Q: The target is the 2'-5' RNA ligase from Roseivirga, or possibly one domain of it: MISNSSIYYCLIVINPENQICQDIKAIKRSFKLKHGEYGGYGSTAHITLNREFLDGKELKKFINRLKEELSTYYTFDLHLNNYDFFFESNTFFVSIEESSHLANLQRLITTQLKMIKPISYLGRYRFSPHMTIGRTLSHRQFSEAYYEFERQVYSKKFRVNDIAILYSQIGDSHYESLYLPLKNEDWAVVY

The starting minibinder is: MAPEITEEELREYERDAETGDPELLREFGNGVERVSDANLSPERRRRFYAALRRLMVRAGLIDPD

Folding the sequences together gives this model.
Amino acid sequence: MISNSSIYYCLIVINPENQICQDIKAIKRSFKLKHGEYGGYGSTAHITLNREFLDGKELKKFINRLKEELSTYYTFDLHLNNYDFFFESNTFFVSIEESSHLANLQRLITTQLKMIKPISYLGRYRFSPHMTIGRTLSHRQFSEAYYEFERQVYSKKFRVNDIAILYSQIGDSHYESLYLPLKNEDWAVVY
Amino acid sequence: MAPEITEEELREYERDAETGDPELLREFGNGVERVSDANLSPERRRRFYAALRRLMVRAGLIDPD
Repeated sequence: MISNSSIYYCLIVINPENQICQDIKAIKRSFKLKHGEYGGYGSTAHITLNREFLDGKELKKFINRLKEELSTYYTFDLHLNNYDFFFESNTFFVSIEESSHLANLQRLITTQLKMIKPISYLGRYRFSPHMTIGRTLSHRQFSEAYYEFERQVYSKKFRVNDIAILYSQIGDSHYESLYLPLKNEDWAVVY
Repeated sequence: MAPEITEEELREYERDAETGDPELLREFGNGVERVSDANLSPERRRRFYAALRRLMVRAGLIDPD
């Protein structure tokens, strides 16, 4: 239950299918065994579309707005395509093939966030979609990731059927999940 | 799990909170995600969230109460 006066940290994400989650978990496990503890090991594979601090009243408004907007947004495929790296943040990730559907969805979500009153707008102009394996790696860990993975091949496609809003009341690190479905392609309604 | 937020990092968050600079909320958001991934002691978790709340109050984004 979302409390109007509480403050939440909110992540809006796409969760990949189970096999991709298992693939990423296996990479993380192997990397940790070889190179030690690192940031992002404990998180489940996901693609972050946006994030914000919202009070409960605004979070409820955002949820309702997004439910309506997504009711007419068709499902689409994404292609995970090899590994890449953000050198400014020592981030090692699975790259996502460019998708206008993903870009448009991200803009839609950002627009809905602008229609409510977040505590502070955390959004950025640049959207660089990725599926993190490790973040804030030590220089040594990052070098090892680059050396091992920059030429490795990973190619998987999956369907985006829903997005998730993950929210946690500040002071309590437990996340609640709310899944919002997109419009099914098999659900072709003639009006 | 993920590496625990170190004492040095936690003190940096606490110093940043005293500035009241709302631009620092980006890094605090990263911190919230990191706290969720780590097996952080209850004391360090409390200090982190106290710093986050202090930043929001000092920045004028929420009321002290």

A: Every structure and binding outcome here comes from computation, not measurement.

Q: The binder's L61, in a loop, rests against target I119. Can the L61Y design be expected to out-bind the starting sequence?

A: No, it falls far short. The tyrosine hydrogen-bonds to target S120, but the I119 contact goes. A polar bond at the surface may be poor compensation for leucine's nonpolar fit.

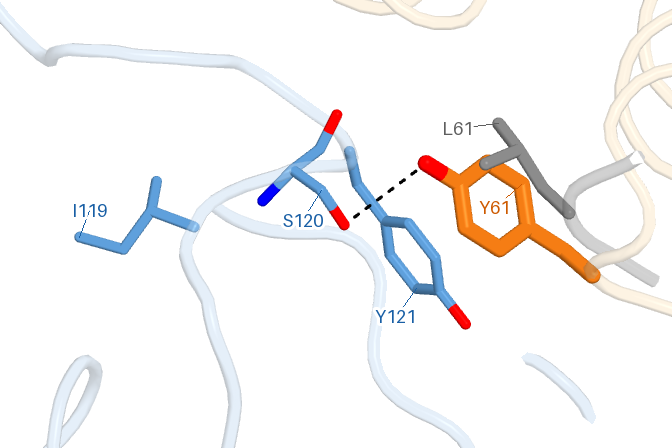
L61Y near target I119, S120 and Y121, with the old side chain gray, the new one orange and target residues blue. The close-ups each come from a single predicted structure, whose polar contacts are dashed; some don't hold up in repeat predictions, and the text doesn't count them.

Q: M56, on the binder's third helix, lies against target I7 and F53. In which direction does M56A push predicted binding?

A: Sharply downward. No reliable bound arrangement emerges. Alanine is probably too short to cover that hydrophobic patch, so methionine stays.

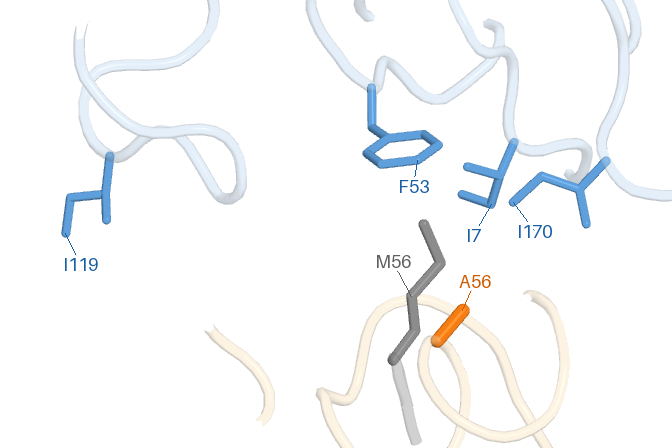
M56A with target I7, F53, I119 and I170.

Q: Next is A2E + P3E + L25I + E33L. In the binder's opening loop, A2 has no steady partner and P3 touches target E37 and Y38. On its second helix, L25 meets target F53 and S120, while E33 touches target L11, hydrogen-bonds to Y9 and forms a salt bridge with R51. Is this a predicted gain in affinity?

A: No, it is a large loss, and the binder's placement becomes uncertain. Leucine cannot make E33's polar bonds, and new glutamates near target E37 could be repelled, but the swaps can't be judged separately.

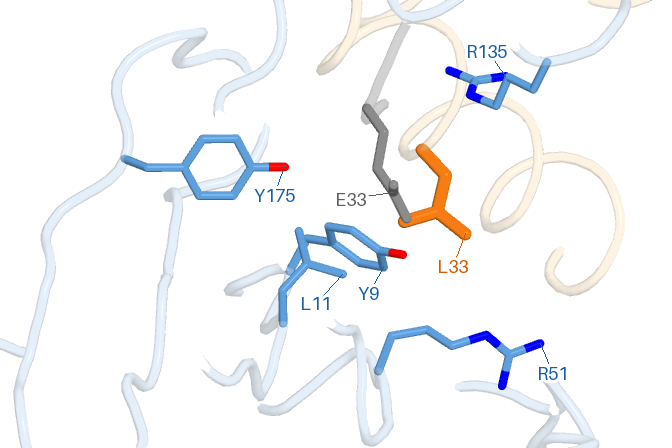
E33L with target Y9, L11, R51, R135 and Y175.

Q: Binder V35 has no regular target contact. On the third helix, Y49 lies against target I170 and G171, and L52 against F53 and I170; binder L61 meets target I119. Is V35L + Y49R + L52F + L61F bad news for binding?

A: Yes, predicted binding suffers badly, with no trustworthy model of the complex. Adding bulk and charge along a largely nonpolar face may spoil the fit, though no single swap can be blamed.

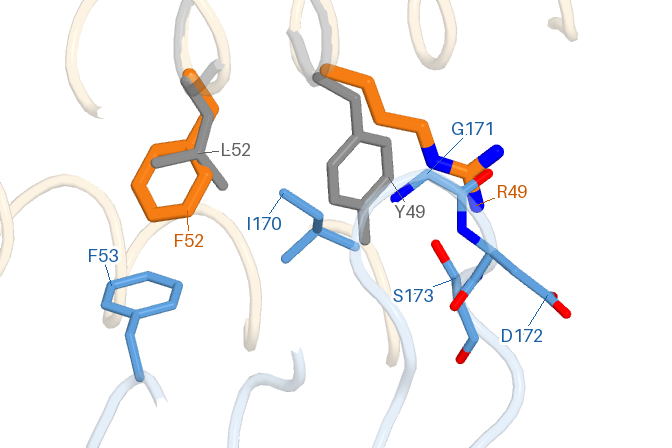
Y49R + L52F laid onto the parent's pose, with target F53, I170, G171, D172 and S173.

Q: I62, in the binder's closing loop, touches target I7. Would I62R disrupt binding?

A: Yes, severely, by prediction. The binder finds no settled position. Arginine puts a charge where two isoleucines met, which likely suits that oily spot poorly.

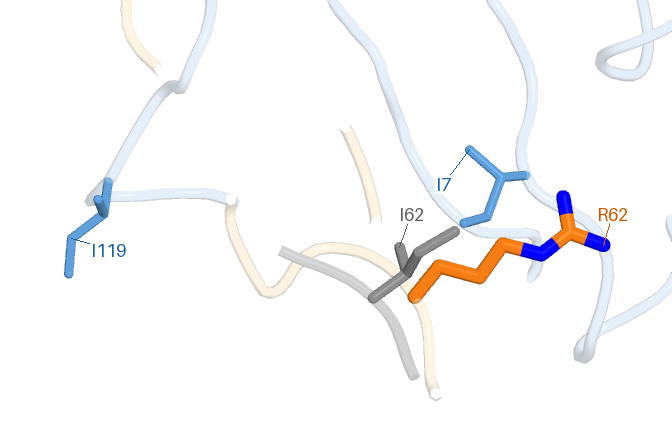
I62R beside target I7 and I119.

Q: Back to binder Y49, which lies against target I170 and G171. Can Y49Q out-bind the parent sequence, still the starting design?

A: No, it is predicted to fall short. Glutamine stays against target G171 and hydrogen-bonds to its backbone but gives up I170, and binder D37 loses touch with target S43. The ring's broad surface seems worth more than the new bond.

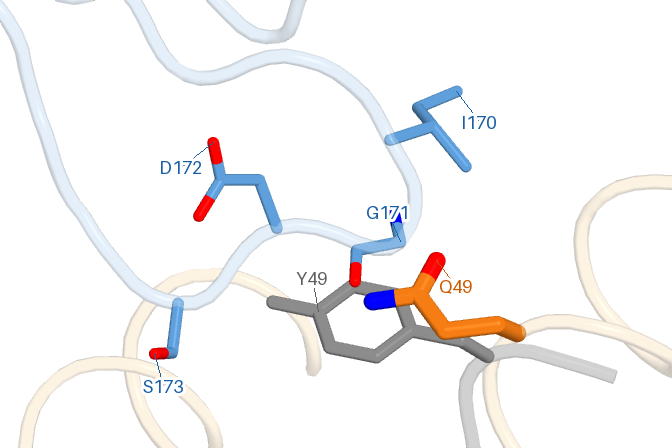
Y49Q with target I170, G171, D172 and S173.

Q: On the binder's second helix, R26 touches target L122 and hydrogen-bonds to its backbone. It also bonds through its own backbone to target R51, while sitting near the like charges of R51 and R124. Binder G29's backbone hydrogen-bonds to target Y9, V35 has no steady partner, and I62 meets target I7. Which way does R26H + G29W + V35H + I62M push binding?

A: Steeply downward in the prediction, which offers no dependable pose. Tryptophan may not fit where glycine lets the helix approach so closely, but the other swaps could contribute.

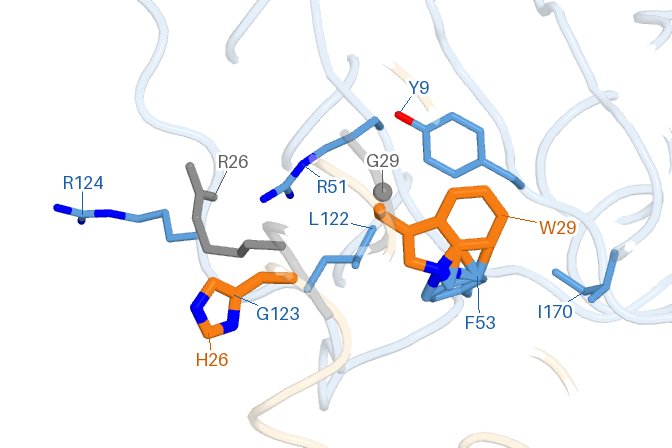
R26H + G29W with target Y9, R51, F53, L122, G123, R124 and I170.

Q: Is M56F, at the binder position covering target I7 and F53, a gain-of-affinity swap?

A: No, it greatly reduces predicted affinity. Phenylalanine keeps both contacts and adds target Y121 and I170, and binder L25 and L61 also reach Y121. However, binder V32 leaves target F53, and binder E33 loses its salt bridge to target R51. The rigid ring probably shifts the interface. With alanine also disfavored, methionine's size and flexibility appear to matter.

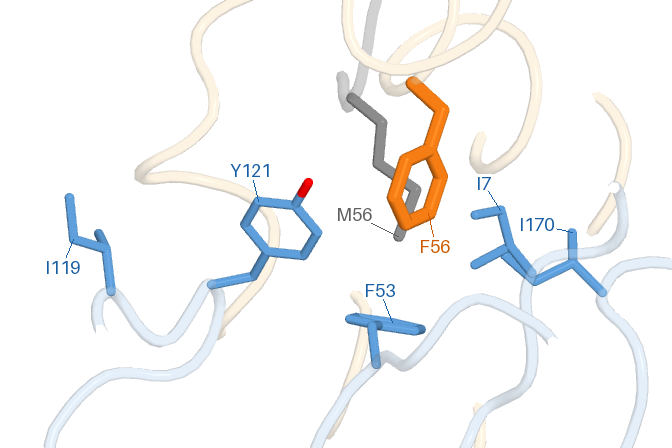
M56F among target I7, F53, I119, Y121 and I170.

Q: Binder L25 sits against target F53 and S120. Is L25F bad news?

A: Yes, computed binding suffers heavily, and no convincing complex forms. The space beside target F53 may be too tight for another ring, though there are no contacts to confirm that.

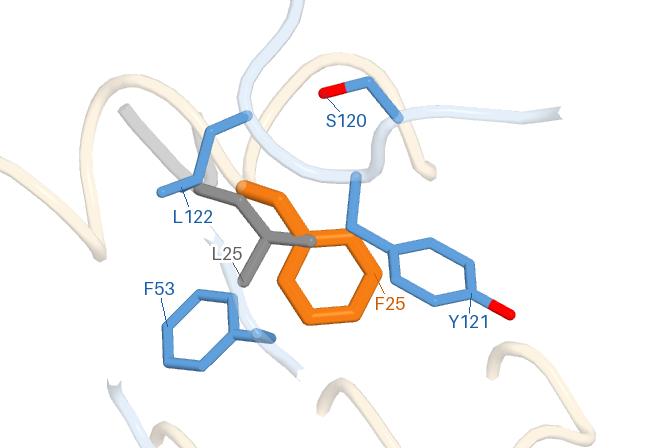
L25F with target F53, S120, Y121 and L122.

Q: S36, on the binder's second helix, touches target Y175. Would S36L disrupt binding?

A: No, it enhances predicted binding. Leucine keeps target Y175 and reaches S168, S173 and H174, apparently filling space that serine leaves open. Binder Y49 gains a hydrogen bond to the backbone of target D172, and binder M56 reaches target I119, although binder G29's bond to target Y9 goes. This design becomes the parent sequence.

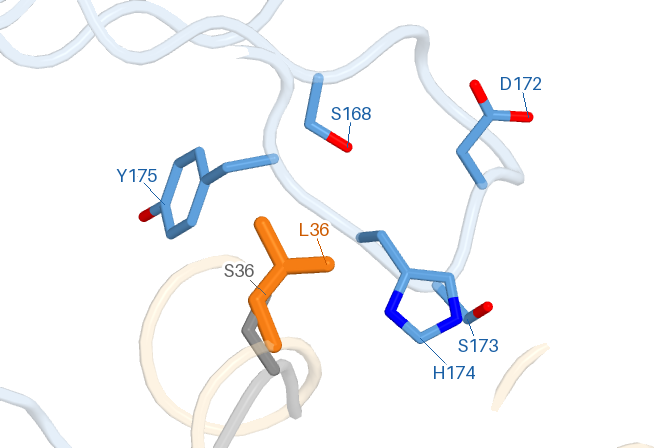
S36L with target S168, D172, S173, H174 and Y175.

Q: In this parent, binder P3 touches target Y38, and binder G29 only grazes target Y9, R51 and F53. Binder N30 hydrogen-bonds to target R51, and the binder's loop residue A38 has no steady partner. Can P3D + G29A + N30D + A38S out-bind it?

A: Yes, the prediction says it can. Binder D3 lies against target G39, hydrogen-bonds to the backbone of G40 and G42, and forms a salt bridge with R135. Binder A29 nestles against target Y9 and F53, binder D30 makes a salt bridge with target R51, and binder S38 stays unengaged. Acids facing arginines and a methyl filling a small gap are plausible gains, but the credit can't be divided. All four swaps join S36L in the parent sequence.

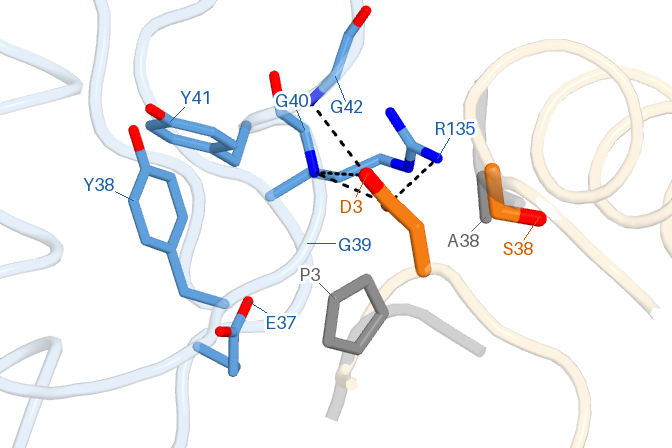
P3D + A38S with target E37, Y38, G39, G40, Y41, G42 and R135.

Q: Binder R26 now just leans on target L122. In which direction does R26E push binding?

A: Nowhere; predicted binding stays about level. Glutamate only brushes target R51 and L122 and forms no salt bridge, which may be why reversing the charge achieves so little. The parent keeps arginine.

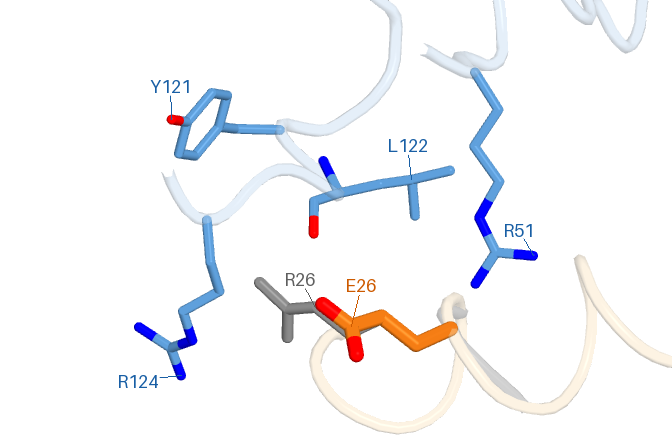
R26E near target R51, Y121, L122 and R124.

Q: Binder A29 sits against target Y9 and F53. Is A29Y a gain-of-affinity swap?

A: No, modelled affinity drops a long way. Tyrosine touches target Y9, R51 and L122 but leaves F53. Binder D3 and R45 lose their hydrogen bonds to the backbones of target G40 and G171, respectively. Such scattered losses suggest that the ring nudges the whole binder out of place.

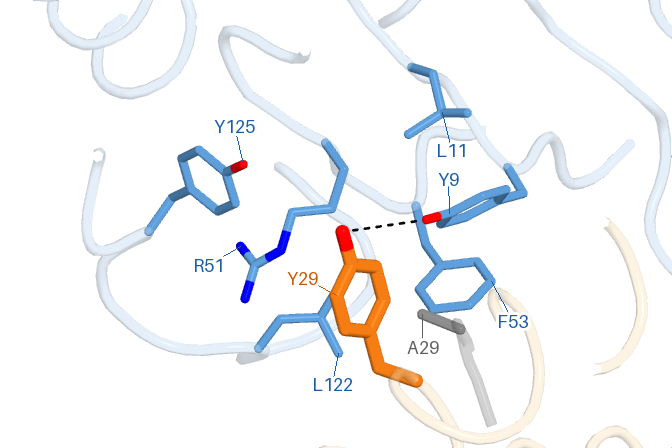
A29Y among target Y9, L11, R51, F53, L122 and Y125.

Q: Binder R26 touches target L122, and binder L36 spans target S168 and S173 through Y175. Binder M56 covers target I7, F53 and I119, and binder L61 meets target I119 and S120. Is R26E + L36N + M56L + L61Y bad news?

A: Yes, predicted binding suffers. Binder N36 hydrogen-bonds to target S168 and the H174 backbone and touches H174 and Y175, but loses S173. Binder L56 merely skims target I119 and I170, E26 makes only glancing contacts, and Y61 retains leucine's partners. Binder I62 lets go of target I119, while binder L25 gains target L122 and binder R53 bonds to target I170's backbone. Thinner nonpolar packing may outweigh the new bonds. R26E is about neutral alone, so suspicion falls on the other swaps.

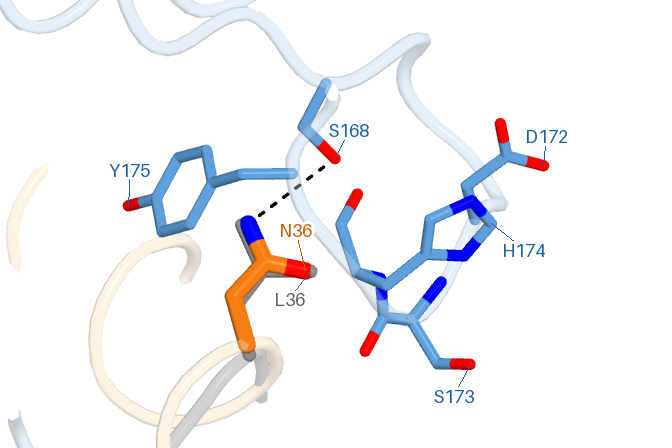
L36N with target S168, D172, S173, H174 and Y175.

Q: Binder Y49 lies along target I170 and G171 and hydrogen-bonds to the D172 backbone. Would Y49L disrupt binding?

A: Yes, the predicted disruption is severe, leaving no credible placement. Leucine has neither the flat ring nor the hydroxyl. Since glutamine also loses ground, this target loop seems to want more than a simply polar or simply oily side chain.

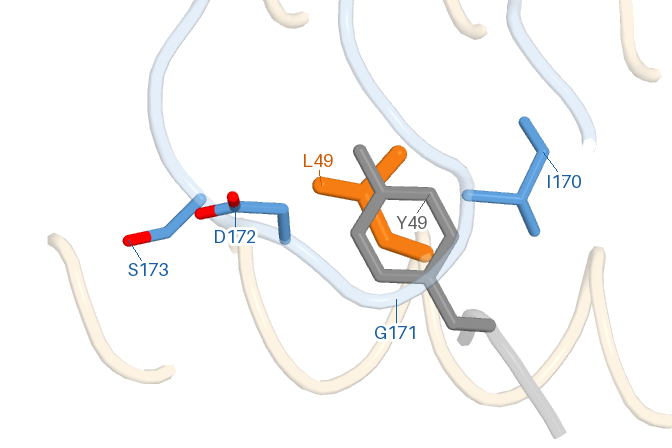
Y49L beside target I170, G171, D172 and S173.

Q: Can R26K, at the binder position touching target L122, out-bind the parent sequence?

A: No, it roughly ties in the prediction. Lysine keeps the L122 contact. Together with the glutamate result, this suggests that charge matters little here. Arginine stays.

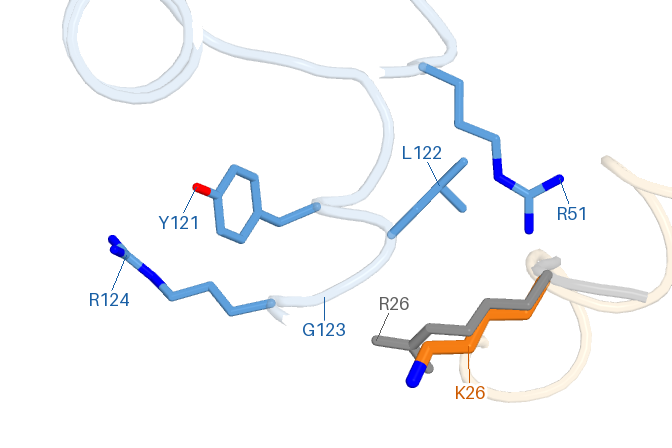
R26K near target R51, Y121, L122, G123 and R124.

Q: A2, at the binder's tip, now touches target Y38. Which way does A2K push binding?

A: Neither way; predicted binding hardly moves. Lysine touches target E37 instead, without a salt bridge. The chain end is probably mobile enough that the exchange matters little, and the swap isn't kept.

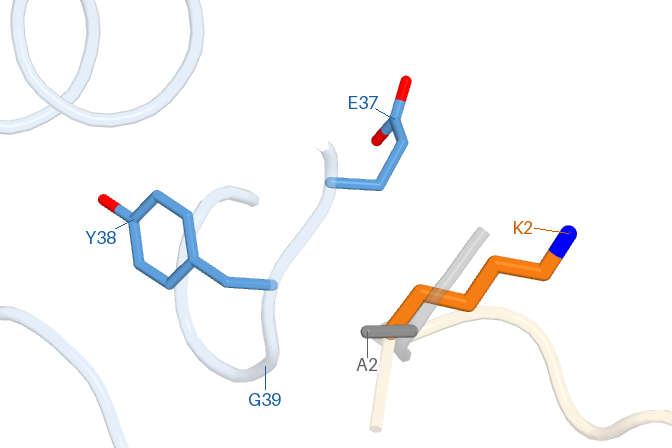
A2K with target E37, Y38 and G39.

Q: Binder L36 lies against target S168, S173, H174 and Y175. Is L36P a gain-of-affinity swap?

A: No, it cuts predicted affinity sharply. Proline retains only target Y175. Binder D3 loses its links to target G40 and R135 and approaches the like charge of E37, and binder V32 leaves target F53. Binder L25 and A29 pick up target Y121 and L122, respectively. Proline has less reach and cannot donate a backbone hydrogen bond, so it likely distorts the helix as well.

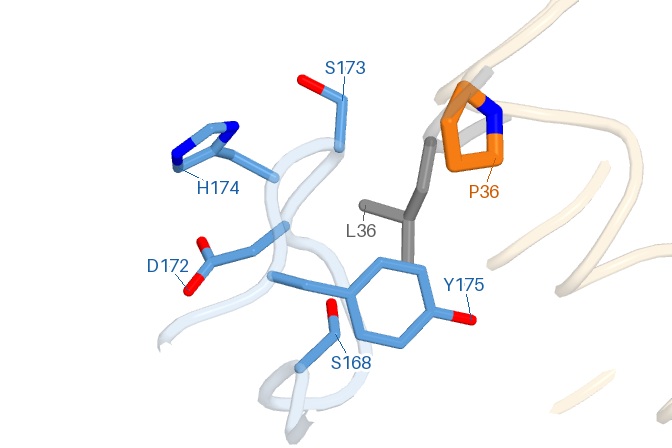
L36P with target S168, D172, S173, H174 and Y175.

Q: Which design comes out best overall?

A: The one carrying P3D + G29A + N30D + S36L + A38S, predicted to bind far better than the start, with a confidently modelled interface: MADEITEEELREYERDAETGDPELLREFADGVERVLDSNLSPERRRRFYAALRRLMVRAGLIDPD

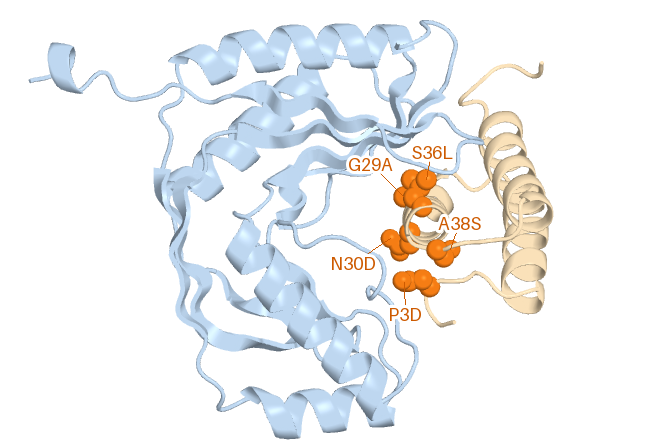
The whole final complex, with the target pale blue, the binder pale orange and side chains that differ from the start as orange spheres.

Q: What does this target want from a binder?

A: The predictions favor a closely fitted nonpolar core. Binder L25, V32, L52, M56, L61 and I62 cover the patch around target I7, Y9, F53, I119 and I170, with flexible methionine preferred at 56. Binder position 29 suits a small residue such as alanine, 36 a leucine reaching toward target S168 and S173 through Y175, and 49 a tyrosine along target I170 to D172.

Around that core, the favored design sets acids against arginines: binder D30 and E33 against target R51, and binder D3 and D37 against target R135, although none is tested alone. Binder positions 2 and 26 tolerate the charged residues tried there.

The predictions disfavor aromatic rings at binder positions 25, 29, 56 and 61, alanine at 56, arginine at 62 and proline at 36. They also disfavor giving up a snug nonpolar contact for a hydrogen bond.